# Substitutions in a nanobody against a bacterial phosphatase

The target was a bacterial D,D-heptose 1,7-bisphosphate phosphatase: MLKLKPKYIVLDRDGVINVDLFDYVLDTKDFKFEEGSLDALIELGKNNYEIIVATNQKCINLGLISSEGIKVVNDYWVNIVSKEGVNIKSVEVCPHRDEENCDCRKPKTGLLKNAEKKHGISLKDCYFIGDKLSDIECALAHGCKPILVETGYGSRSIKERGTRENLAIVKNLKEAVQKIVIGS

The starting binder was this nanobody, numbered sequentially along its chain: EVQVVESGGGLVQPGGSLRLSCAASGFSGSFAGYLIGWYRQAPGNQHERVAIIHADGRTNYPDSVKGRFTISRDNAKNTGYLQMNSLKSEDTAVYYCATLNPREDPSQKFYWGQGTQVTVSS

Here is the predicted structure of the unmutated complex.
Amino acid sequence: MLKLKPKYIVLDRDGVINVDLFDYVLDTKDFKFEEGSLDALIELGKNNYEIIVATNQKCINLGLISSEGIKVVNDYWVNIVSKEGVNIKSVEVCPHRDEENCDCRKPKTGLLKNAEKKHGISLKDCYFIGDKLSDIECALAHGCKPILVETGYGSRSIKERGTRENLAIVKNLKEAVQKIVIGS
Amino acid sequence: EVQVVESGGGLVQPGGSLRLSCAASGFSGSFAGYLIGWYRQAPGNQHERVAIIHADGRTNYPDSVKGRFTISRDNAKNTGYLQMNSLKSEDTAVYYCATLNPREDPSQKFYWGQGTQVTVSS
């Protein structure tokens, strides 16, 4: 298969795109863009990035919200950013609780594999920006380039990991995108 | 183990009101960190979410009950409430309270009560 110059990026949602409530986002009124994240998404759009969102949403199988309800929340912010020229190629959602032993809940790679199959693309060597160690592990397992943001759970993830080595750590999505755009 | 017990169900005519209570016990730490949910199930149907109240006071309602039902909590009494006004025959169901602590409960298990029957009949 001929490999075209793909400009894909993988983003976690909570703590990266939106403010992490350390609780659940169950309605559009609960969704608030993290500081700088809307600007960062617009910059990705201007640089012709196509965005895959990979998010663990166990609130679905906990019964707090239906899959349709999560789609309503995701459509809300996707419509906002699409008006600014941002290409959200898909939002991949894992509904499972930890004990369900699925193939999609990060750090497993099923969300990324599903996006690749659905769109006929490769996410190998793409940046993957997250706030949790499960995002970093998912990225590494799939051949992505992880970046850890300090927003959301990021500071806790740094503490939990211990000594940081060979991992790019930035303040937020805006800083991550600035580095990615400069280096591309 | 976290336990919740519902009360306040009963028989009521259309247009009437009921207040359900959800008494919680067996949790570690403060009940203030828990979210409280009300769900209902009519025979032959799946559970329907009726109301959520979060630790920070945010609430969520489906359109079917919005404006008629109000969820609240009294953390000093470890109790949640569902005020149900303008009741309709379609509101007839077993009502369940459920709770979890999204931050401090490592299991993140949703703890369900046994339910209380609400019957709205003319």

Every structure and outcome here was predicted by computer, with nothing measured in a lab.

1. The binder bearing R58S, N60Y and F110M was predicted to underperform its parent, the starting design, by a wide margin. In the parent, R58 formed salt bridges with target D23 and D30, N60 hydrogen-bonded to target D30, and F110 rested on target L62 and L64. The mutant could not be placed reliably on the target, and the loss could not be pinned on any one substitution.

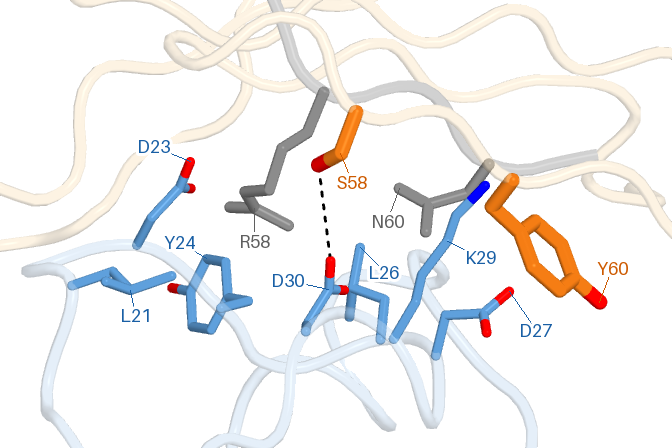
N60Y and R58S near target D23, L26 and D30, with old side chains in gray, new ones in orange and target residues in blue. In every panel, a dashed line is a polar contact in that particular model; some don't hold up in repeat predictions, and the text doesn't count them.

2. Next came a binder carrying T59D, N60K and P102H, which fell far short of the parent in predicted binding. The backbone of binder T59 had hydrogen-bonded to target K29, N60 had touched target L26 and D30, and P102 had sat against target D23 and Y24. No dependable complex emerged to show what the replacements did.

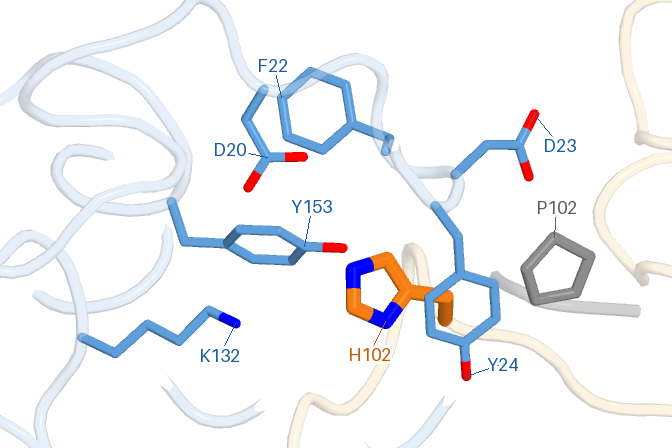
P102H beside target F22, D23 and Y24.

3. The takeaway for F110Y was that predicted binding deteriorated sharply. This substitution added only a hydroxyl to a CDR3 ring that lay on target L62 and L64. A polar group may have been unwelcome beside those leucines, though the mutant's placement was too uncertain to confirm it.

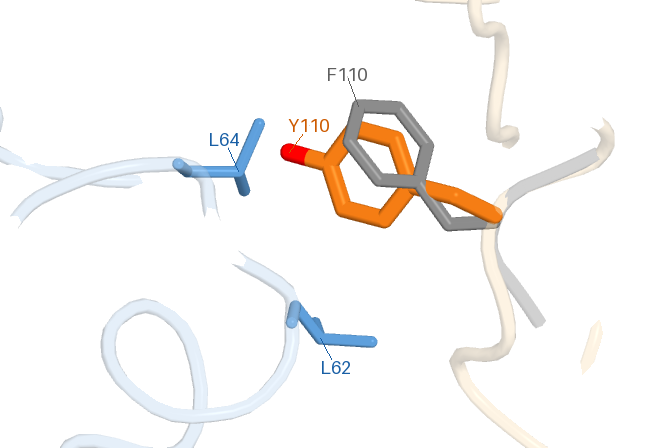
F110Y overlaid on the parent's pose, with target L62 and L64.

4. The predicted affinity conferred by R103I trailed that of the parent. In CDR3, R103 had leaned on target F22 while sitting near the like charge of target R156. Isoleucine kept the F22 contact and removed the apparent repulsion, so the contacts did not explain the decline.

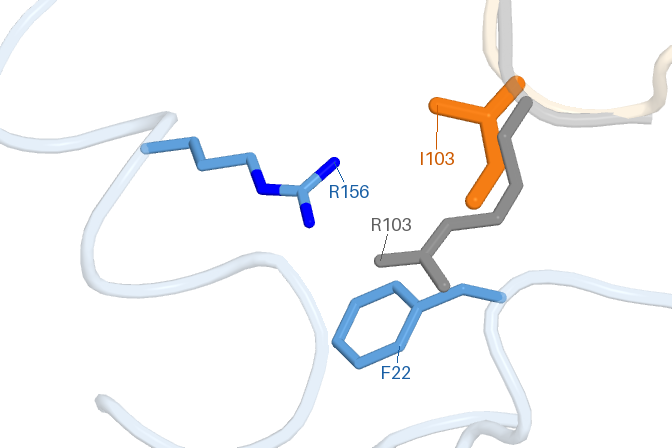
R103I with target F22 and R156.

5. Against the parent, Q108D won on predicted binding by a large margin. In CDR3, Q108 had hydrogen-bonded to target Y24 and K58. Aspartate formed a salt bridge with that lysine, touched target R97 and hydrogen-bonded to the backbone of target D98, despite their shared negative charge. Binder I52 also picked up target L64. The new charge pair probably drove the gain, and this mutant became the parent.

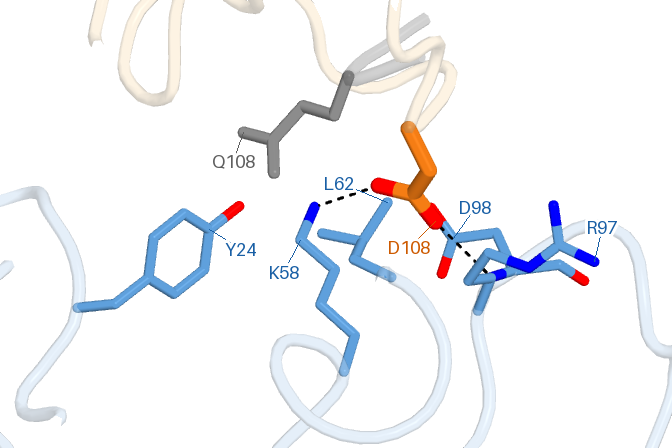
Q108D among target Y24, K58, R97 and D98.

6. In the mutant with H54K, N60Y and R103Y, the modelled bond with the target was weaker than in the parent. In CDR2, H54 had hydrogen-bonded to target D23, whereas lysine formed salt bridges with target D23 and D30. Binder Y60 spread onto target D27 and K29, and Y103 traded arginine's hydrogen bonds to the target backbone at L21 and F22 for one to D23. Meanwhile, binder L35 lost target Y24, and binder I52 lost target L26 and L64. The lost hydrophobic packing may have outweighed the new contacts.

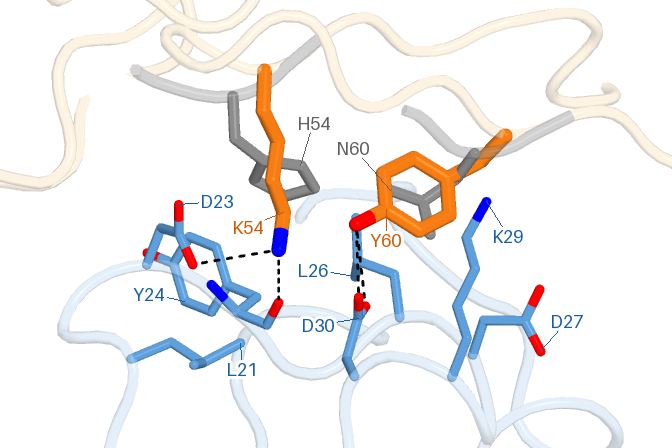
H54K and N60Y near target D23, L26, D27, K29 and D30.

7. The binder bearing H54L, R58I and N60R was predicted to perform far below the parent. All the original side chains had made polar contacts from CDR2 to target D23 or D30. Leucine and isoleucine cannot supply such bonds, a plausible reason for the drop, but there was no trustworthy bound structure to inspect.

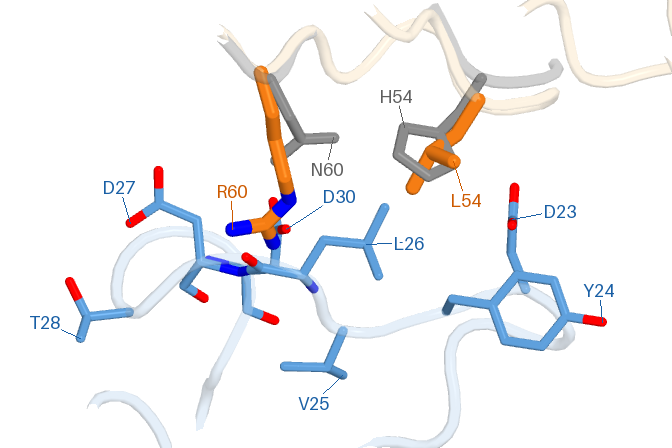
N60R and H54L overlaid on the parent's pose, near target D23, L26 and D30.

8. Carrying R103G, the binder underperformed the parent in computed binding. Arginine had packed against target F22 and hydrogen-bonded to the target backbone at L21 and F22. Glycine offered only a hydrogen bond from its own backbone to target K58. Together with R103I, this suggested that the position benefited from a large side chain able to both pack and hydrogen-bond.

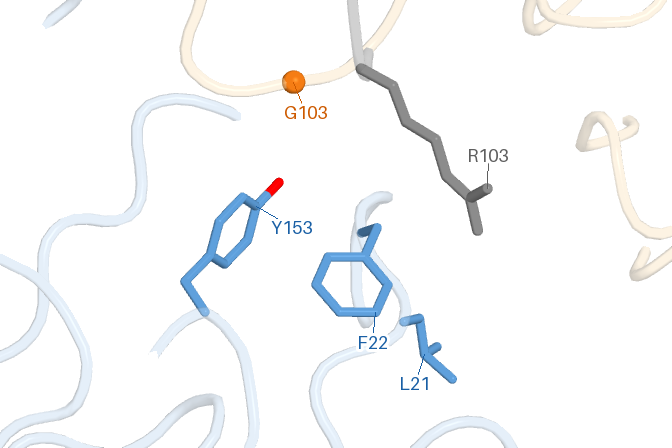
R103G with target L21, F22 and Y153.

9. With G29Y, R103Y and F110M together, predicted binding improved. Binder Y103 gave up arginine's bonds to the target backbone but nestled against target F22, Y153 and R156, hydrogen-bonding to the last. M110 touched target L62 and L64, where this parent's F110 had reached only L64. Binder position 29, in CDR1, made no lasting contact before or after, while binder I52 and L100 lost their packing on target L64 and L62, respectively. No substitution could be credited alone, and all three were carried into the new parent.

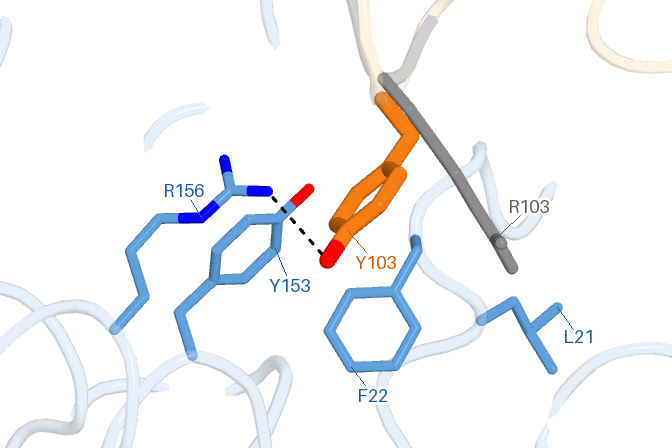
R103Y among target F22, Y153 and R156.

10. The affinity expected from L35F lagged far behind that of the parent. Both leucine and phenylalanine at this CDR1 position packed against target Y24 and L64, but in the mutant, framework residue Y39 lost its packing on target G63. The bulkier ring may have nudged the neighboring surfaces apart.

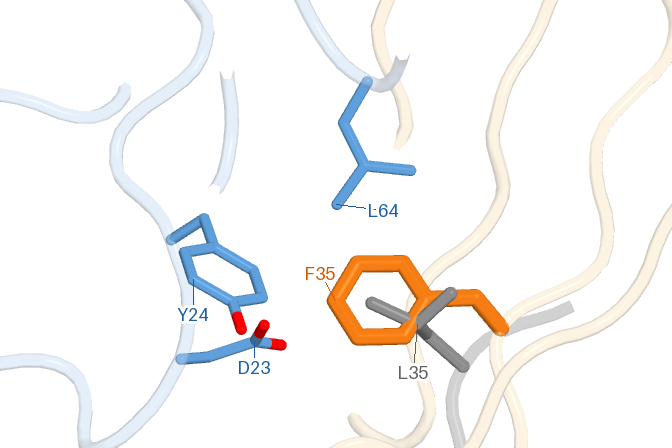
L35F beside target Y24 and L64.

11. Against the parent, N60Y lost heavily on predicted binding. The asparagine had fitted against target L26 while hydrogen-bonding to target D30, and the mutant had no convincing bound arrangement. Earlier mutants had mixed this substitution with others. Here it was unfavorable by itself, perhaps because the site suited a compact polar side chain.

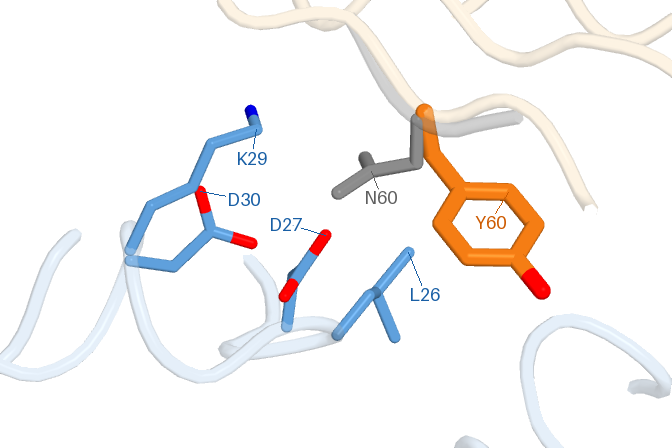
N60Y overlaid on the parent's pose, with target L26, D27, K29 and D30.

12. In the H54K mutant, the computed bond with the target was much weaker than in the parent. Like histidine, lysine touched target D23 and L26, and it added salt bridges to target D23 and D30. However, binder R58 lost its hydrogen bond to the backbone of target Y24 and its packing on D30. Binder L35 also lost target L64, and binder D56 came close to the like charge of target D23. Despite new hydrogen bonds elsewhere, lysine seemingly did harm by competing for partners that R58 already served.

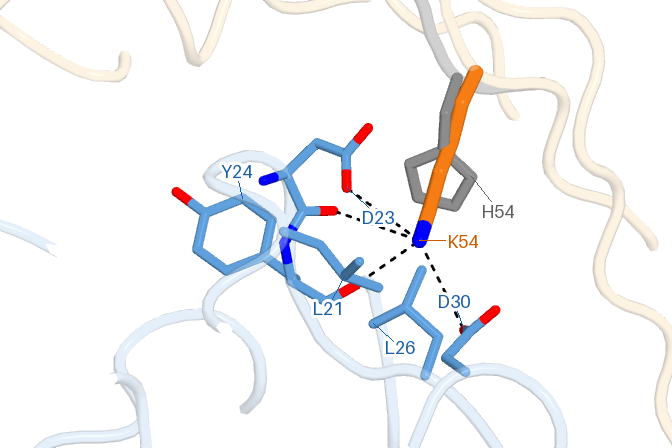
H54K near target D23, Y24, L26 and D30.

13. The binder bearing A32S, R58S and Y103P greatly underperformed the parent in the predictions. Binder A32, in CDR1, had no stable contact, but R58 had paired with the target's aspartates and Y103 had covered target F22, Y153 and R156. The mutant's position on the target was unresolved, plausibly because serine and proline could not replace those long side chains.

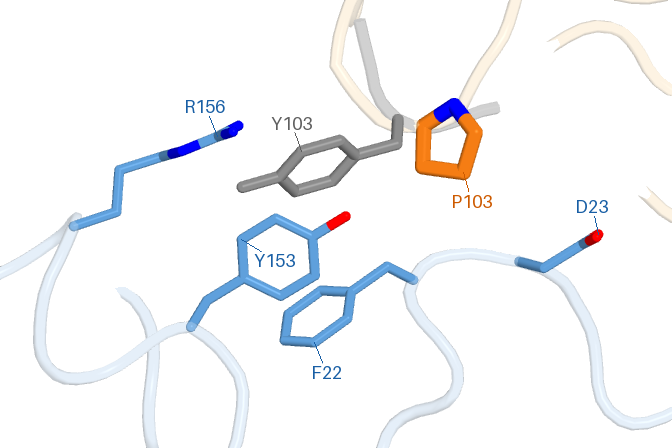
Y103P overlaid on the parent's pose, with target F22, Y153 and R156.

14. A binder carrying I52L fell far below the parent in modelled binding. In CDR2, isoleucine had rested on target L26, whereas leucine met target L64 instead. Binder L35, Y39 and H54 also lost their packing on target Y24, G63 and L26, respectively. The two side chains are isomers, so the position of the branch apparently mattered to the surrounding fit.

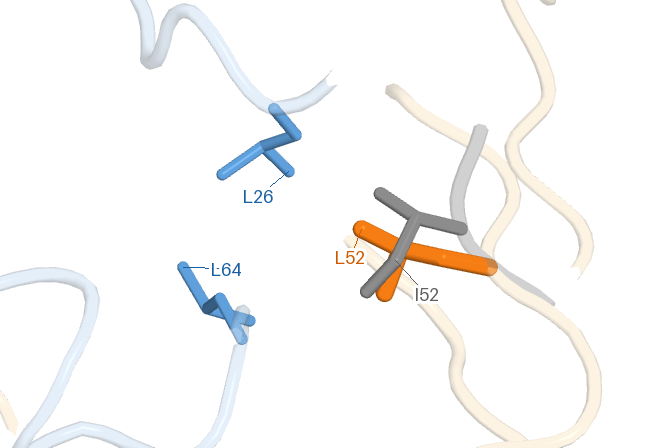
I52L with target L26 and L64.

15. For L100A, P102D and Y103F, the upshot was a steep decline in predicted binding. In CDR3, L100 had only grazed target Y24, L62 and L64, P102 had packed against target D23 and Y24, and Y103 had hydrogen-bonded to target R156. Placing an acid beside target D23 or removing the tyrosine hydroxyl could each have hurt, but no reliable structure was available to tell.

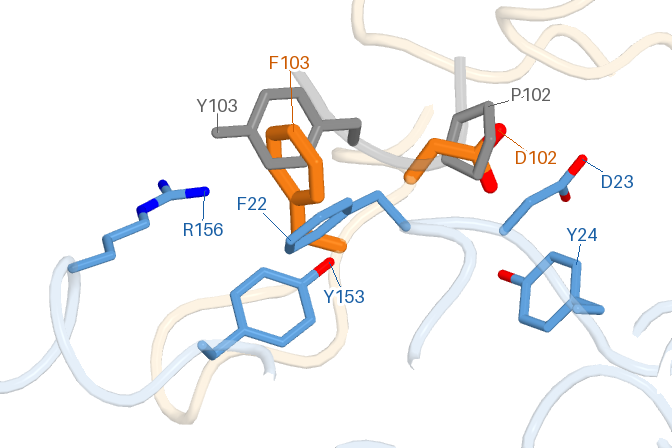
Y103F and P102D near target F22, D23, Y24 and R156.

16. The computed affinity with H54N, L100I and D108W trailed the parent's by a long way. Tryptophan could not keep the salt bridge from binder D108 to target K58, which made it a natural suspect. Yet H54's contacts with target D23 and L26 were also at stake, as was L100's light touch, and the mutant settled into no clear binding position.

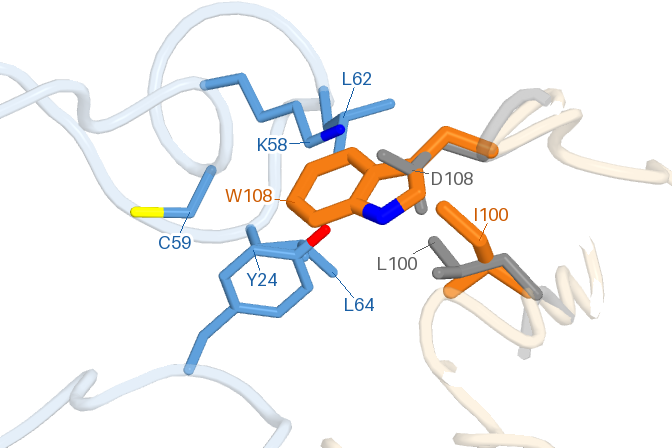
D108W and L100I overlaid on the parent's pose, near target Y24, K58 and L62.

17. Against the parent, R58S alone was predicted to lose badly on binding. The arginine had formed salt bridges with target D23 and D30, hydrogen-bonded to the backbone of target Y24 and touched target L21. The mutant yielded no credible complex, most likely because a short, neutral serine had neither the reach nor the charge for that job.

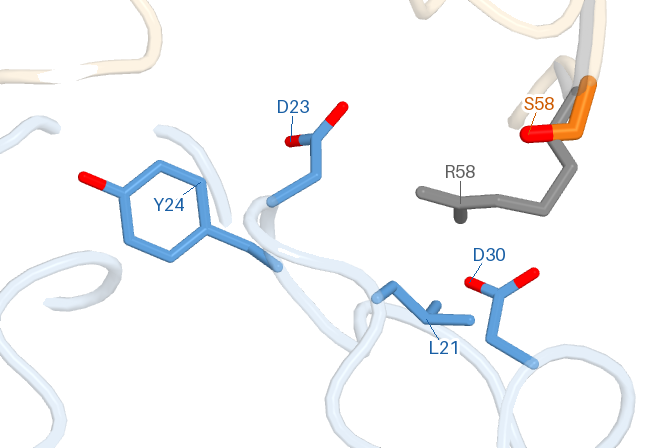
R58S overlaid on the parent's pose, with target L21, D23, Y24 and D30.

The best design overall was mutant 9, which carried G29Y, R103Y, Q108D and F110M and was predicted to bind far better than the start: EVQVVESGGGLVQPGGSLRLSCAASGFSYSFAGYLIGWYRQAPGNQHERVAIIHADGRTNYPDSVKGRFTISRDNAKNTGYLQMNSLKSEDTAVYYCATLNPYEDPSDKMYWGQGTQVTVSS

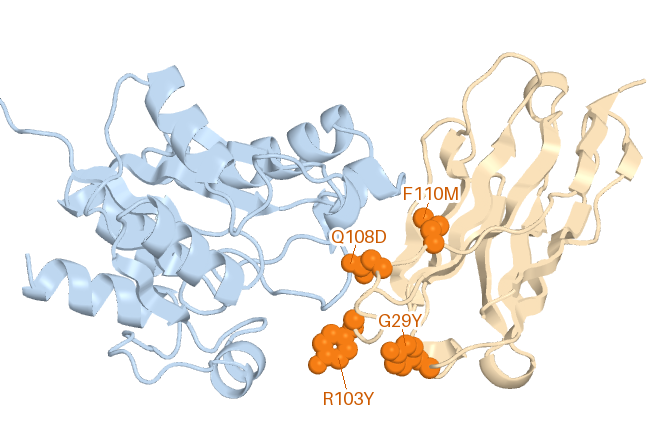
The final complex, with the target in pale blue, the binder in pale orange and the side chains changed from the start as orange spheres.

Against this target, the predictions favored well-placed charge pairs: arginine at binder position 58 for target D23 and D30, and aspartate at 108 for target K58. Each was supported by a single substitution. Around the arginine, they favored keeping histidine at 54 and a compact asparagine at 60, which combined hydrogen bonds to the target's aspartates with packing on its L26.

They also favored closely fitted hydrophobic side chains, with binder L35 on target Y24 and L64 and binder I52 on target L26. The best design placed tyrosine at 103 against target F22, Y153 and R156, and methionine at 110 against target L62 and L64, though these improved the prediction only as a group with G29Y. Binder T59 and P102 kept their contacts but were never varied alone, and framework residues Y39 and R49, which held the target backbone at G63 and L64, went untested.

The changes to avoid, by these predictions, were shortening binder R58, crowding it with a lysine at 54, adding aromatic bulk at 35 or 60, moving the branch at 52, putting isoleucine or glycine at 103, and putting tyrosine at 110. Even extra salt bridges did not pay when the packing around them was lost.